# Fitting a nanobody to a Gillisia HPt domain

The site on this HPt domain-containing protein from Gillisia posed a mixed chemical problem. Its helices displayed isoleucine, leucine and phenylalanine among charged and polar side chains, so a binder had to cover the greasy surface without stranding the polar groups nearby.

Target sequence: MPELPTLDTIKEISSGDKKFEKRLVSIIKRELPLEIEQYNKDFEADSLKKVADIVHKLNHKINIFGLGEGSRKAVDFENELRSGSSEMKNEFDAILETMSRFLNTL

Starting nanobody (VHH): QVQLVESGGGLVQAGGSLRLSCAASGSIFSTRKTGWYRQAPGKERELVAAIVENLGVTYYADSVKGRFTISRDNAKNTVYLQMNSLKPEDTAVYYCAALVPRDKKNYWGQGTQVTVSS

The two are predicted to dock like this:
């Protein structure tokens, strides 16, 4: 069964404060598309060290959405990128698409 | 395990300032959120300010925006709450809390009393 993103971590962070919850979601809605855009730009430029840096940032959001398996894969992809290889790109892109779709339902 | 110790509370005149400190034993970097709560007599504990570690986000309750500032000193493993322009309604016990993702629970300090006299 593929893991699914949730708001559970965001709700834990906000501790029942609806304004705080809405602010966290709002920040992620603003930042995620920009980070994905930067990821694509850095990949197109073959700047694998820069890609690894943005993957590290994206992994914070992967973790916040409760995608534990996805977060472990993101760590592996980051390490691969820093070693000069990108074989996990398609698998990582699928995680990004999952987060984007989830975010659009909010 | 994370253990939290607050300090810096006391009695202050309205309009005055205090800085609360929350020293952590254990790695505060392993927390998802570190924040300050307060509880006034007869009221429920409320979130005052927080740092969300992964997102680099700070949050403030409306009642303290513009007056309180939360910050972190990673070298000292300490989180601060700078409280300016204090009002009598800020009188409360202030608690430091840290949300640890592995444990899925907050760890709480013992609290520090802040009393603002008119």
């Amino acid at each position: 069964m593929p893991e699914l993103p949730t708001l559970d971590t965001i709700k834990e962070i906000s501790s029942g404060d609806k304004k705080f919850e809405k602010r966290l979601v709002s920040i992620i809605k603003r930042e995620l598309p920009l980070e994905i855009e930067q990821y694509n730009k850095d990949f197109e430029a073959d700047s694998l060290k820069k890609v690894a840096d943005i993957v590290h940032k994206l992994n914070h959001k992967i973790n916040i959405f409760g995608l534990g398996e996805g977060s472990r894969k993101a760590v592996d992809f980051e390490n691969e990128l820093r070693s000069g290889s990108s074989e996990m790109k398609n698998e990582f892109d699928a995680i990004l698409e999952t987060m984007s779709r989830f975010l659009n339902t909010l | 395990q994370v253990q939290l110790v607050e300090s810096g509370g006391g009695l202050v005149q309205a309009g005055g300032s205090l800085r609360l400190s929350c020293a952590a034993s254990g790695s505060i970097f392993s927390t998802r959120k570190t924040g300050w709560y307060r509880q006034a007599p007869g009221k429920e504990r409320e979130l005052v300010a927080a740092i969300v570690e992964n997102l680099g986000v700070t949050y403030y309750a409306d009642s303290v925006k513009g007056r309180f500032t939360i910050s972190r000193d990673n070298a000292k493993n300490t989180v601060y709450l700078q409280m300016n322009s204090l009002k009598p309604e800020d009188t409360a016990v202030y608690y430091c809390a840290a949300l640890v993702p592995r444990d899925k629970k907050n760890y709480w300090g013992q609290g520090t009393q802040v009393t603002v006299s008119s």

All structures and binding effects here were computed, and confirming them would take experiments. Numbering runs sequentially along each chain, with no antibody scheme. Each variant was built on, and compared with, the best design up to that point, called the working design.

## 1. Thr58Gln

Thr58, in the binder's CDR2, only grazed target Arg23. Once Thr58Gln was in the sequence, predicted affinity was about unchanged, and threonine stayed. Glutamine made the same glancing contact, so its extra length apparently found no use.

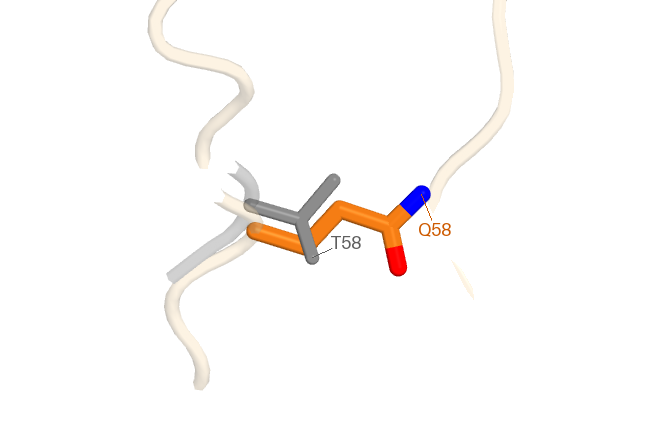
Thr58Gln, with no target residue near enough to draw, in the close-up colours of gray for old side chains, orange for new ones and blue for the target. Here and below, any dashes link polar atoms that lie close in one sampled model; the discussion ignores those that don't recur across predictions.

## 2. Tyr59Val

Tyr59 in CDR2 hydrogen-bonded to target Asp17 and rested against Phe20. Versus the working design, Tyr59Val was predicted to bind about equally well and was not adopted. Valine lost the hydrogen bond but touched target Phe20 and Arg23. Elsewhere the binder gave up bonds to target Ser15 and Asn63 while making new nonpolar contacts, which may have balanced the losses.

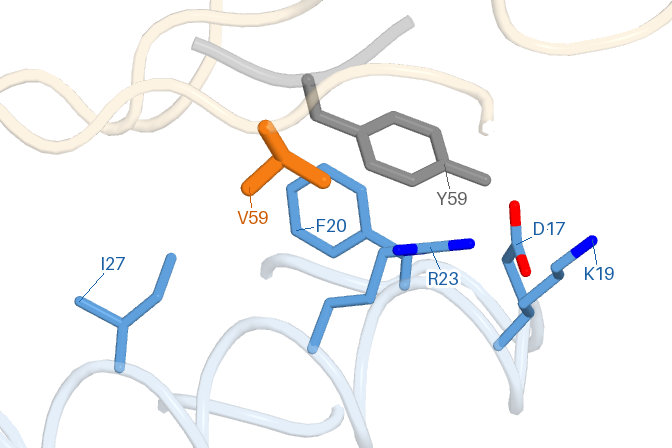
Tyr59Val with target Asp17, Lys19, Phe20, Arg23 and Ile27.

## 3. Val52Ala and Tyr59Gly

In CDR2, Val52 lay against target Ile13 and Phe20, while Tyr59 engaged target Asp17 and Phe20. Carrying Val52Ala and Tyr59Gly, the nanobody was predicted to be a far weaker binder, and the pair was dropped. No reliable bound arrangement emerged. Trimming both side chains plausibly left target Phe20 uncovered, and glycine may also have loosened the binder's strand.

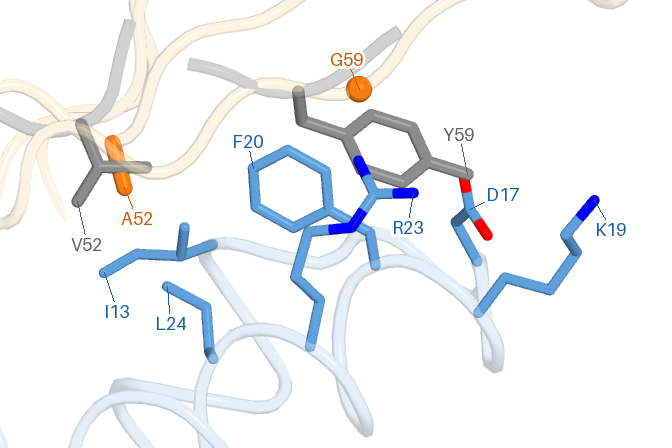
Val52Ala and Tyr59Gly with target residues including Ile13, Asp17 and Phe20.

## 4. Leu55Asp

Leu55 in CDR2 nestled among target Ile28, Lys61 and Ile64. What Leu55Asp did was sharply reduce predicted binding, so leucine stayed. The variant could not be placed on the target with confidence. A short carboxylate would probably be costly to strip of water between isoleucines, even with a lysine nearby.

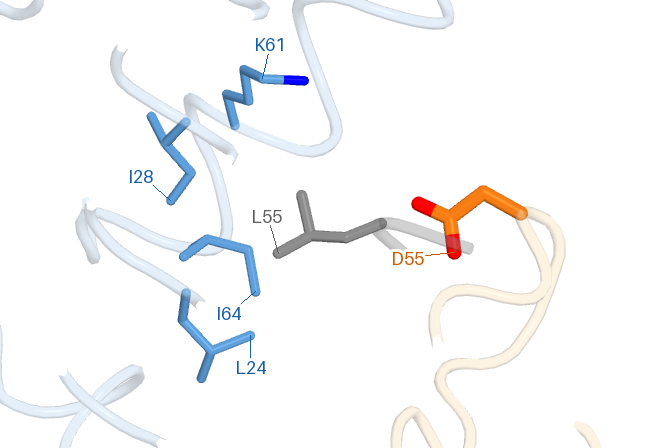
Leu55Asp laid onto the earlier design's pose, with target Leu24, Ile28, Lys61 and Ile64.

## 5. Arg32Val

Arg32 in CDR1 hydrogen-bonded to target Thr9 and Asn63 and leaned on Thr9 and Ile13. With Arg32Val in place, computed affinity was higher, and this became the working design.

Valine kept only the contact with target Ile13. Binder Leu47 now reached target Ser15, and binder Pro101 reached target Thr9, although some CDR2 packing was lost. A compact hydrophobe may have covered the isoleucine more cheaply than a flexible, charged arginine, whose hydrogen bonds had to compete with water.

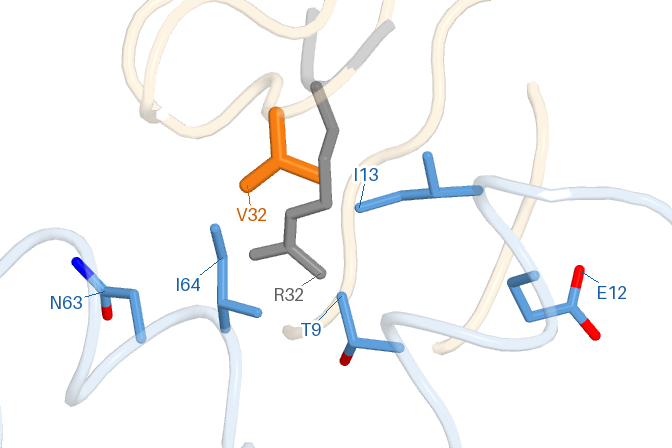
Arg32Val with target Thr9, Glu12, Ile13, Asn63 and Ile64.

## 6. Asn54Ser and Tyr59Met

Asn54 in CDR2 hydrogen-bonded to target His60, and binder Tyr59 still engaged target Asp17 and Phe20. Against the working design, Asn54Ser with Tyr59Met bound worse in the prediction and was set aside. Serine still touched His60 and methionine Phe20, but neither made a hydrogen bond, and framework Tyr37 and Leu47 lost hold of target Ser15. These losses likely added up, though neither substitution could be singled out.

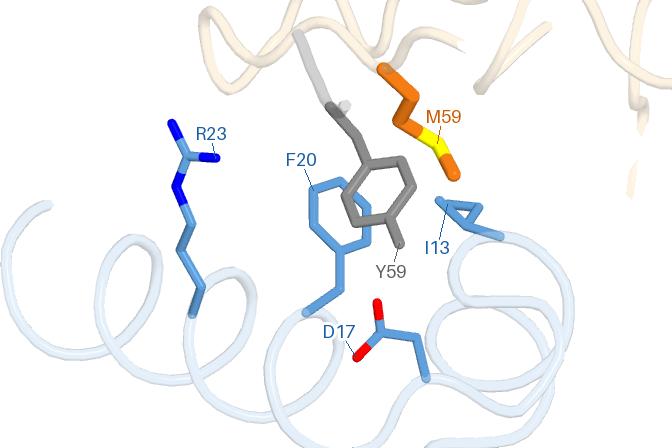
Tyr59Met with target Ile13, Asp17, Phe20 and Arg23.

## 7. Val32Leu and Lys33Leu

CDR1 residues Val32 and Lys33 both touched target Ile13, and the lysine also hydrogen-bonded to its backbone and to target Ser15. With Val32Leu and Lys33Leu, the nanobody was expected to be a much weaker binder, and neither was kept. Leu32 shifted to target Ile64, while Leu33 stayed on Ile13 without the hydrogen bonds. The framework contacts with Ser15 also vanished. Losing a donor beside these target oxygens was one plausible cause, and extra bulk at binder position 32 another.

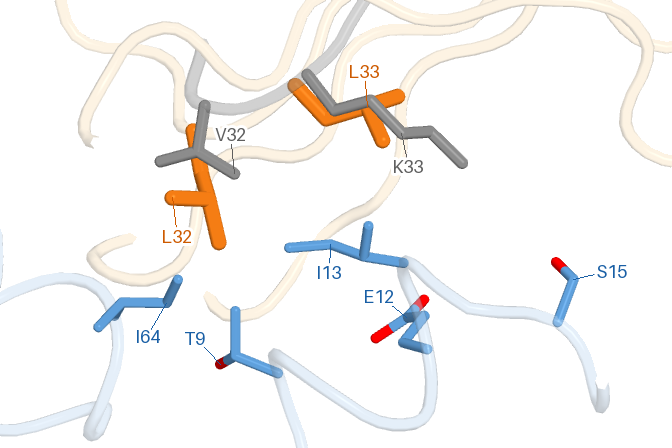
Val32Leu and Lys33Leu with target Thr9, Glu12, Ile13, Ser15 and Ile64.

## 8. Val52Asn and Leu99Phe

Binder Val52 touched target Ile13, and Leu99 in CDR3 lay against target Glu12 and Ile13. The modelled effect of Val52Asn with Leu99Phe was to cut binding severely, so both were discarded. There was no dependable complex to inspect. An amide may have suited this nonpolar spot poorly, or the rigid ring may have crowded it.

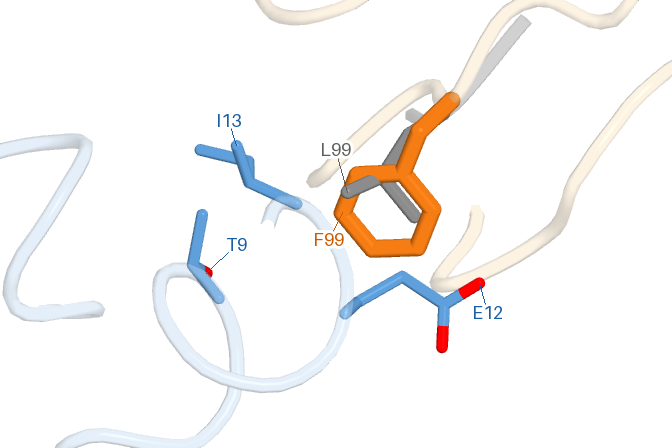
Leu99Phe with target Thr9, Glu12 and Ile13.

## 9. Leu55Phe and Tyr59Ala

Binder Leu55 now rested on target Ile64, while binder Tyr59 spanned target Asp17 and Phe20. Once Leu55Phe and Tyr59Ala were in, predicted affinity was lower, and the working design stood. Phenylalanine reached target Leu24, Ile28, Lys61 and Ile64, and alanine still touched Phe20. However, the hydrogen bonds to target Asp17 and from binder Tyr37 to target Ser15 disappeared. The broader nonpolar contact apparently did not cover the pair's costs.

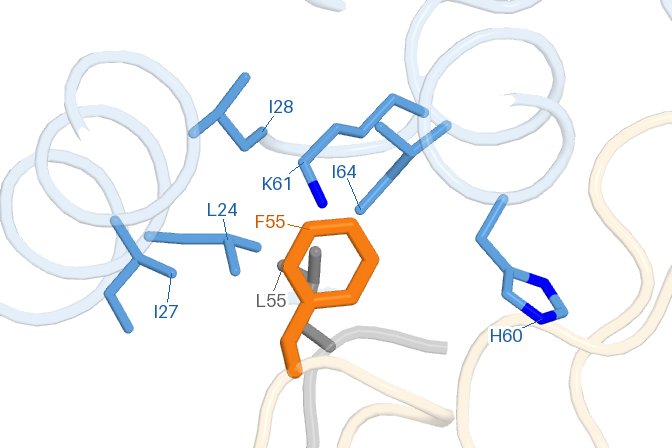
Leu55Phe with target residues including Leu24, Ile28, Lys61 and Ile64.

## 10. Lys33Asn and Val57Asn

Binder Lys33 donated hydrogen bonds to target Ser15 and the Ile13 backbone, and Val57 in CDR2 touched target Phe20. Carrying Lys33Asn and Val57Asn, the nanobody was computed to be a far weaker binder, and the pair was rejected. Its position on the target was uncertain. Asparagine may have been too short to replace the lysine, too polar to replace the valine, or both.

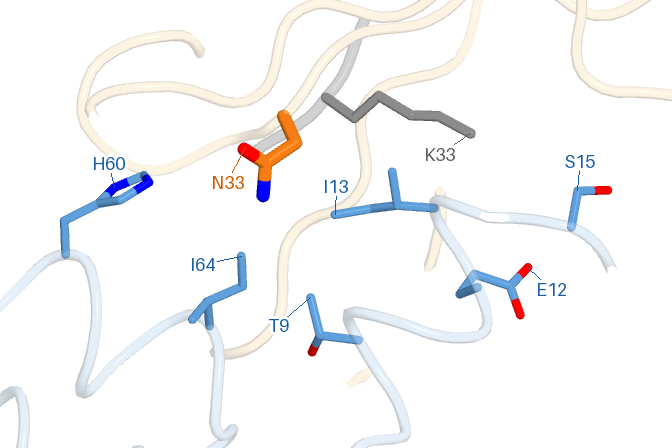
Lys33Asn with target residues including Glu12, Ile13 and Ser15.

## 11. Pro101Gly and Lys104Leu

In CDR3, Pro101 touched target Thr9, while Lys104 had no lasting partner. Versus the working design, Pro101Gly with Lys104Leu was predicted to bind better, and both were carried forward.

Glycine made no stable contact, but leucine settled against target Asp8, Thr9 and Glu12. Binder Asn54 lost its hydrogen bond to target His60. Even acidic and polar residues offer carbon atoms to pack against, which may explain the leucine's fit. Glycine could have helped the loop bring it there, so the gain belonged to the pair.

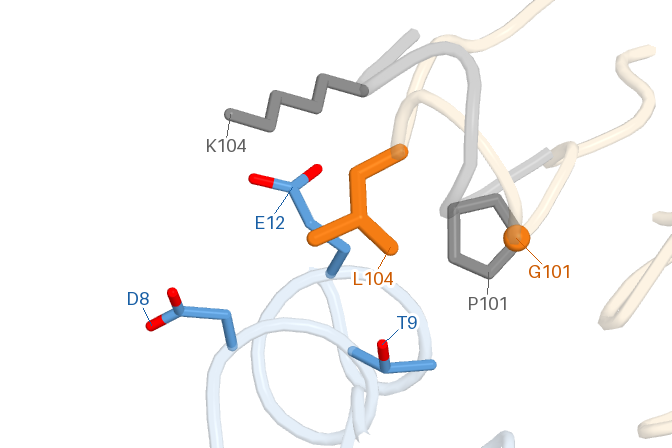
Pro101Gly and Lys104Leu with target Asp8, Thr9 and Glu12.

## 12. Val32Pro and Asn54Asp

Binder Val32 sat against target Ile13, and binder Asn54 against target His60. What Val32Pro and Asn54Asp did, basically, was leave predicted binding as it was, so neither was taken up. Proline touched target Thr9 as well as Ile13, and aspartate hydrogen-bonded to His60. Backbone restriction or the cost of desolvating a charge may have cancelled those additions.

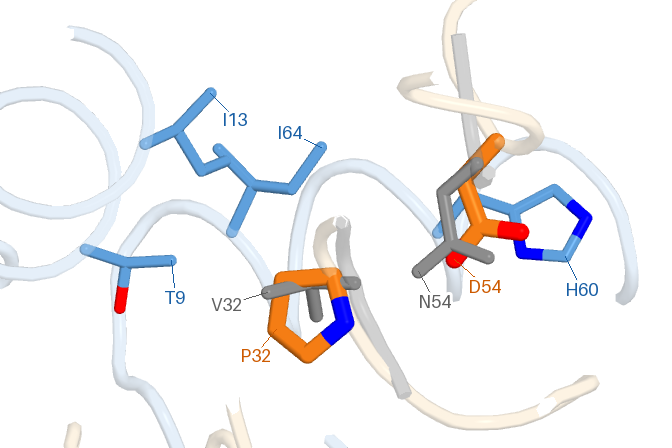
Val32Pro and Asn54Asp with target Thr9, Ile13, His60 and Ile64.

## 13. Phe29Tyr

Phe29 in CDR1 had no consistent contact with the target. With Phe29Tyr in the sequence, expected affinity was essentially unchanged, and phenylalanine remained. Tyrosine did not engage the target either, so its hydroxyl presumably had nothing to add.

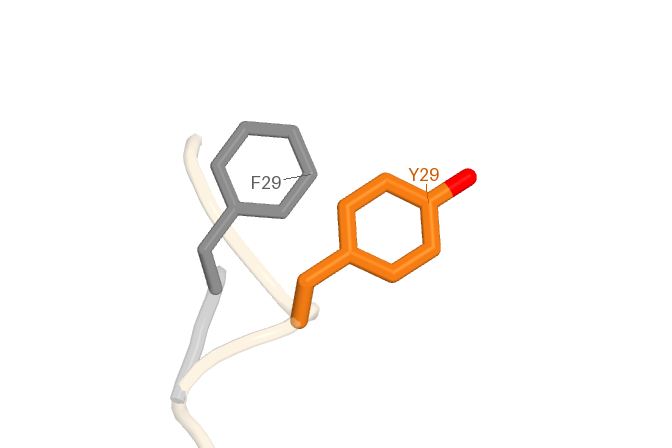
Phe29Tyr, with no target residue close enough to show.

## 14. Tyr59Leu and Leu104Lys

Binder Tyr59 bonded to target Asp17 and covered Phe20, while binder Leu104 lay along target Asp8, Thr9 and Glu12. Compared with the working design, Tyr59Leu with Leu104Lys was modelled to bind far worse and was dropped. Leu59 retained only Phe20, and the restored lysine left its patch, merely brushing target Gly66. This fitted a useful role for Leu104, but the simultaneous loss of the tyrosine prevented a clean test.

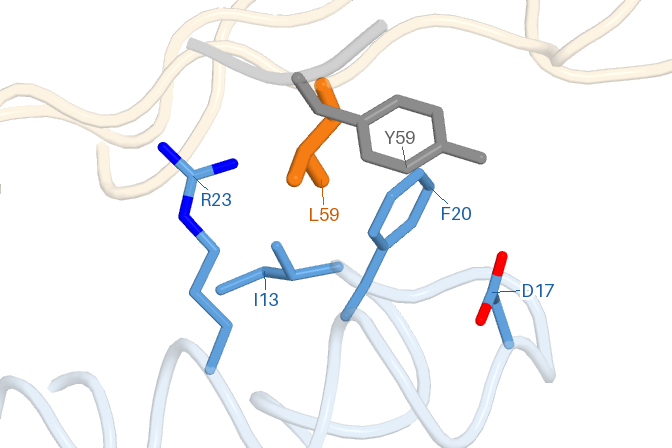
Tyr59Leu with target Ile13, Asp17, Phe20 and Arg23.

## 15. Leu55Asp and Val57Glu

Binder Leu55 contacted target Ile28 and Ile64, and binder Val57 skimmed target Phe20, Arg23, Leu24 and Ile27. Bearing Leu55Asp and Val57Glu, the nanobody was a weaker binder by prediction, and the pair was not kept. Glutamate formed a salt bridge with Arg23 and touched Ile27, but aspartate sat near target Glu31. Repulsion between like charges and the loss of leucine packing probably outweighed the new bridge and some added CDR1 contacts.

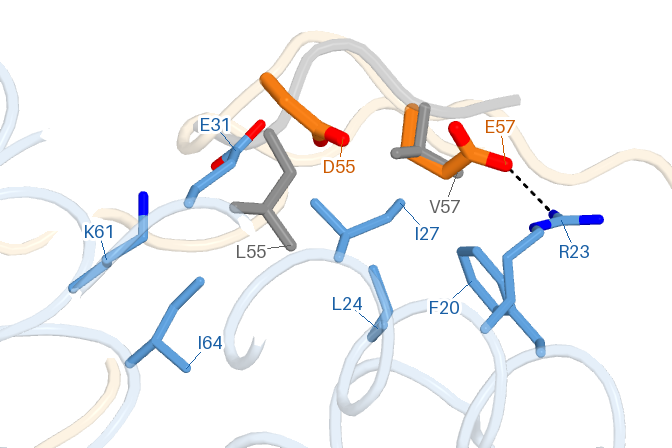
Leu55Asp and Val57Glu with target residues including Arg23, Ile27, Glu31 and Ile64.

## 16. Ser30Gly and Lys33Arg

In CDR1, Ser30 had no regular target partner, while Lys33 hydrogen-bonded to target Ser15 and the backbones of Glu12 and Ile13. What Ser30Gly and Lys33Arg did was boost computed binding, giving a new working design.

Glycine stayed out of contact. Arginine kept the Glu12 backbone bond and lay against Ile13, but gave up the other bonds. Binder Tyr37 gained packing with target Ser15, and binder Val52 with target Leu24, while binder Leu55 left target Ile28. The loop may have seated better, but the contacts did not clearly explain the gain or assign it to either substitution.

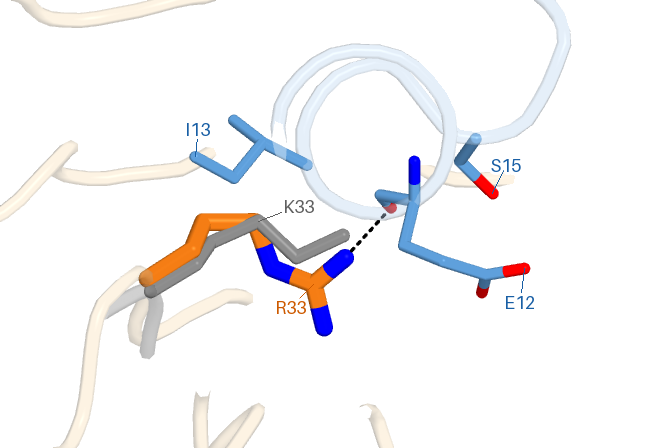
Lys33Arg with target Glu12, Ile13 and Ser15.

## 17. Phe29Tyr and Val57Ala

Binder Phe29 still lacked a steady partner, and binder Val57 rested on target Ile27. Once Phe29Tyr and Val57Ala were introduced, predicted affinity fell, so both were left out. Tyrosine remained unengaged, and alanine only grazed target Phe20, Leu24 and Ile27. Binder Arg33 switched hydrogen-bond partners, and binder Tyr37 lost target Ser15. Since Phe29Tyr alone had been neutral in an earlier background, the shortened side chain at 57 was the likelier cause.

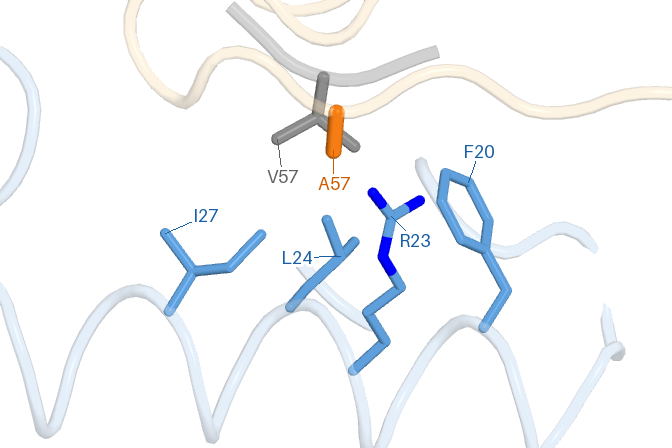
Val57Ala with target Phe20, Arg23, Leu24 and Ile27.

## 18. Val52Trp

Binder Val52 fitted among target Ile13, Phe20 and Leu24. Versus the working design, Val52Trp was predicted to bind far worse, and valine stayed. No trustworthy binding geometry was found. The indole was probably too large for a space that valine already filled.

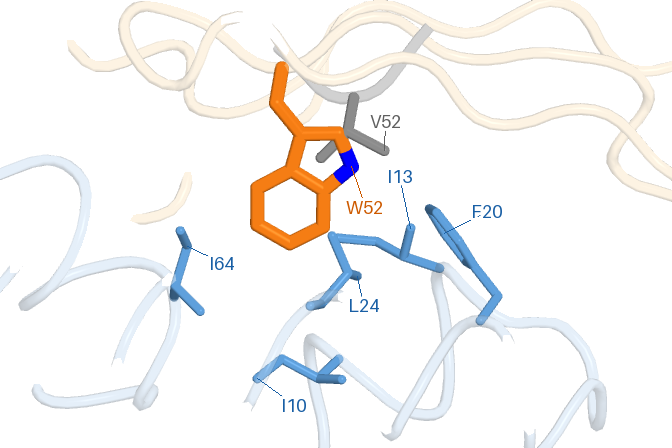
Val52Trp with target Ile10, Ile13, Phe20, Leu24 and Ile64.

## What this target wants from a binder

The best design overall carried Ser30Gly, Arg32Val, Lys33Arg, Pro101Gly and Lys104Leu. It was predicted to bind far better than the start, with a confidently modelled interface.

Final sequence: QVQLVESGGGLVQAGGSLRLSCAASGSIFGTVRTGWYRQAPGKERELVAAIVENLGVTYYADSVKGRFTISRDNAKNTVYLQMNSLKPEDTAVYYCAALVGRDLKNYWGQGTQVTVSS

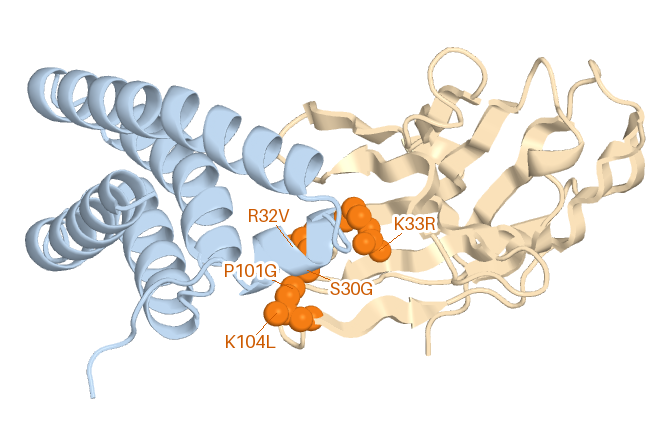
The whole final complex, with the target pale blue, the binder pale orange and side chains that differ from the start as orange spheres.

The predictions favored aliphatic side chains of modest size over the target's nonpolar surface. Binder Val32, Val52 and Leu99 surrounded target Ile13, with Val52 also meeting target Phe20 and Leu24. Binder Leu55 and Val57 covered target Ile64 and Ile27, respectively. In CDR3, Leu104, introduced with Gly101, extended the interface along target Asp8, Thr9 and Glu12.

Around that core, the favored designs kept a long, positive hydrogen-bond donor at binder position 33, facing the target backbone near Glu12. Framework Tyr37 bonded to target Ser15, and framework Asp62 paired with target Lys19, although neither was varied. Binder Tyr59 served both target Asp17 and Phe20. Valine was tolerated there, while the other replacements, all made in pairs, fared worse.

The predictions argued against a very bulky ring at binder position 52, negative charge at 55, and variants that shrank 52 or 57 or removed the long donor at 33. Extra hydrogen bonds or salt bridges did not guarantee a predicted gain, especially when nonpolar packing was given up alongside them.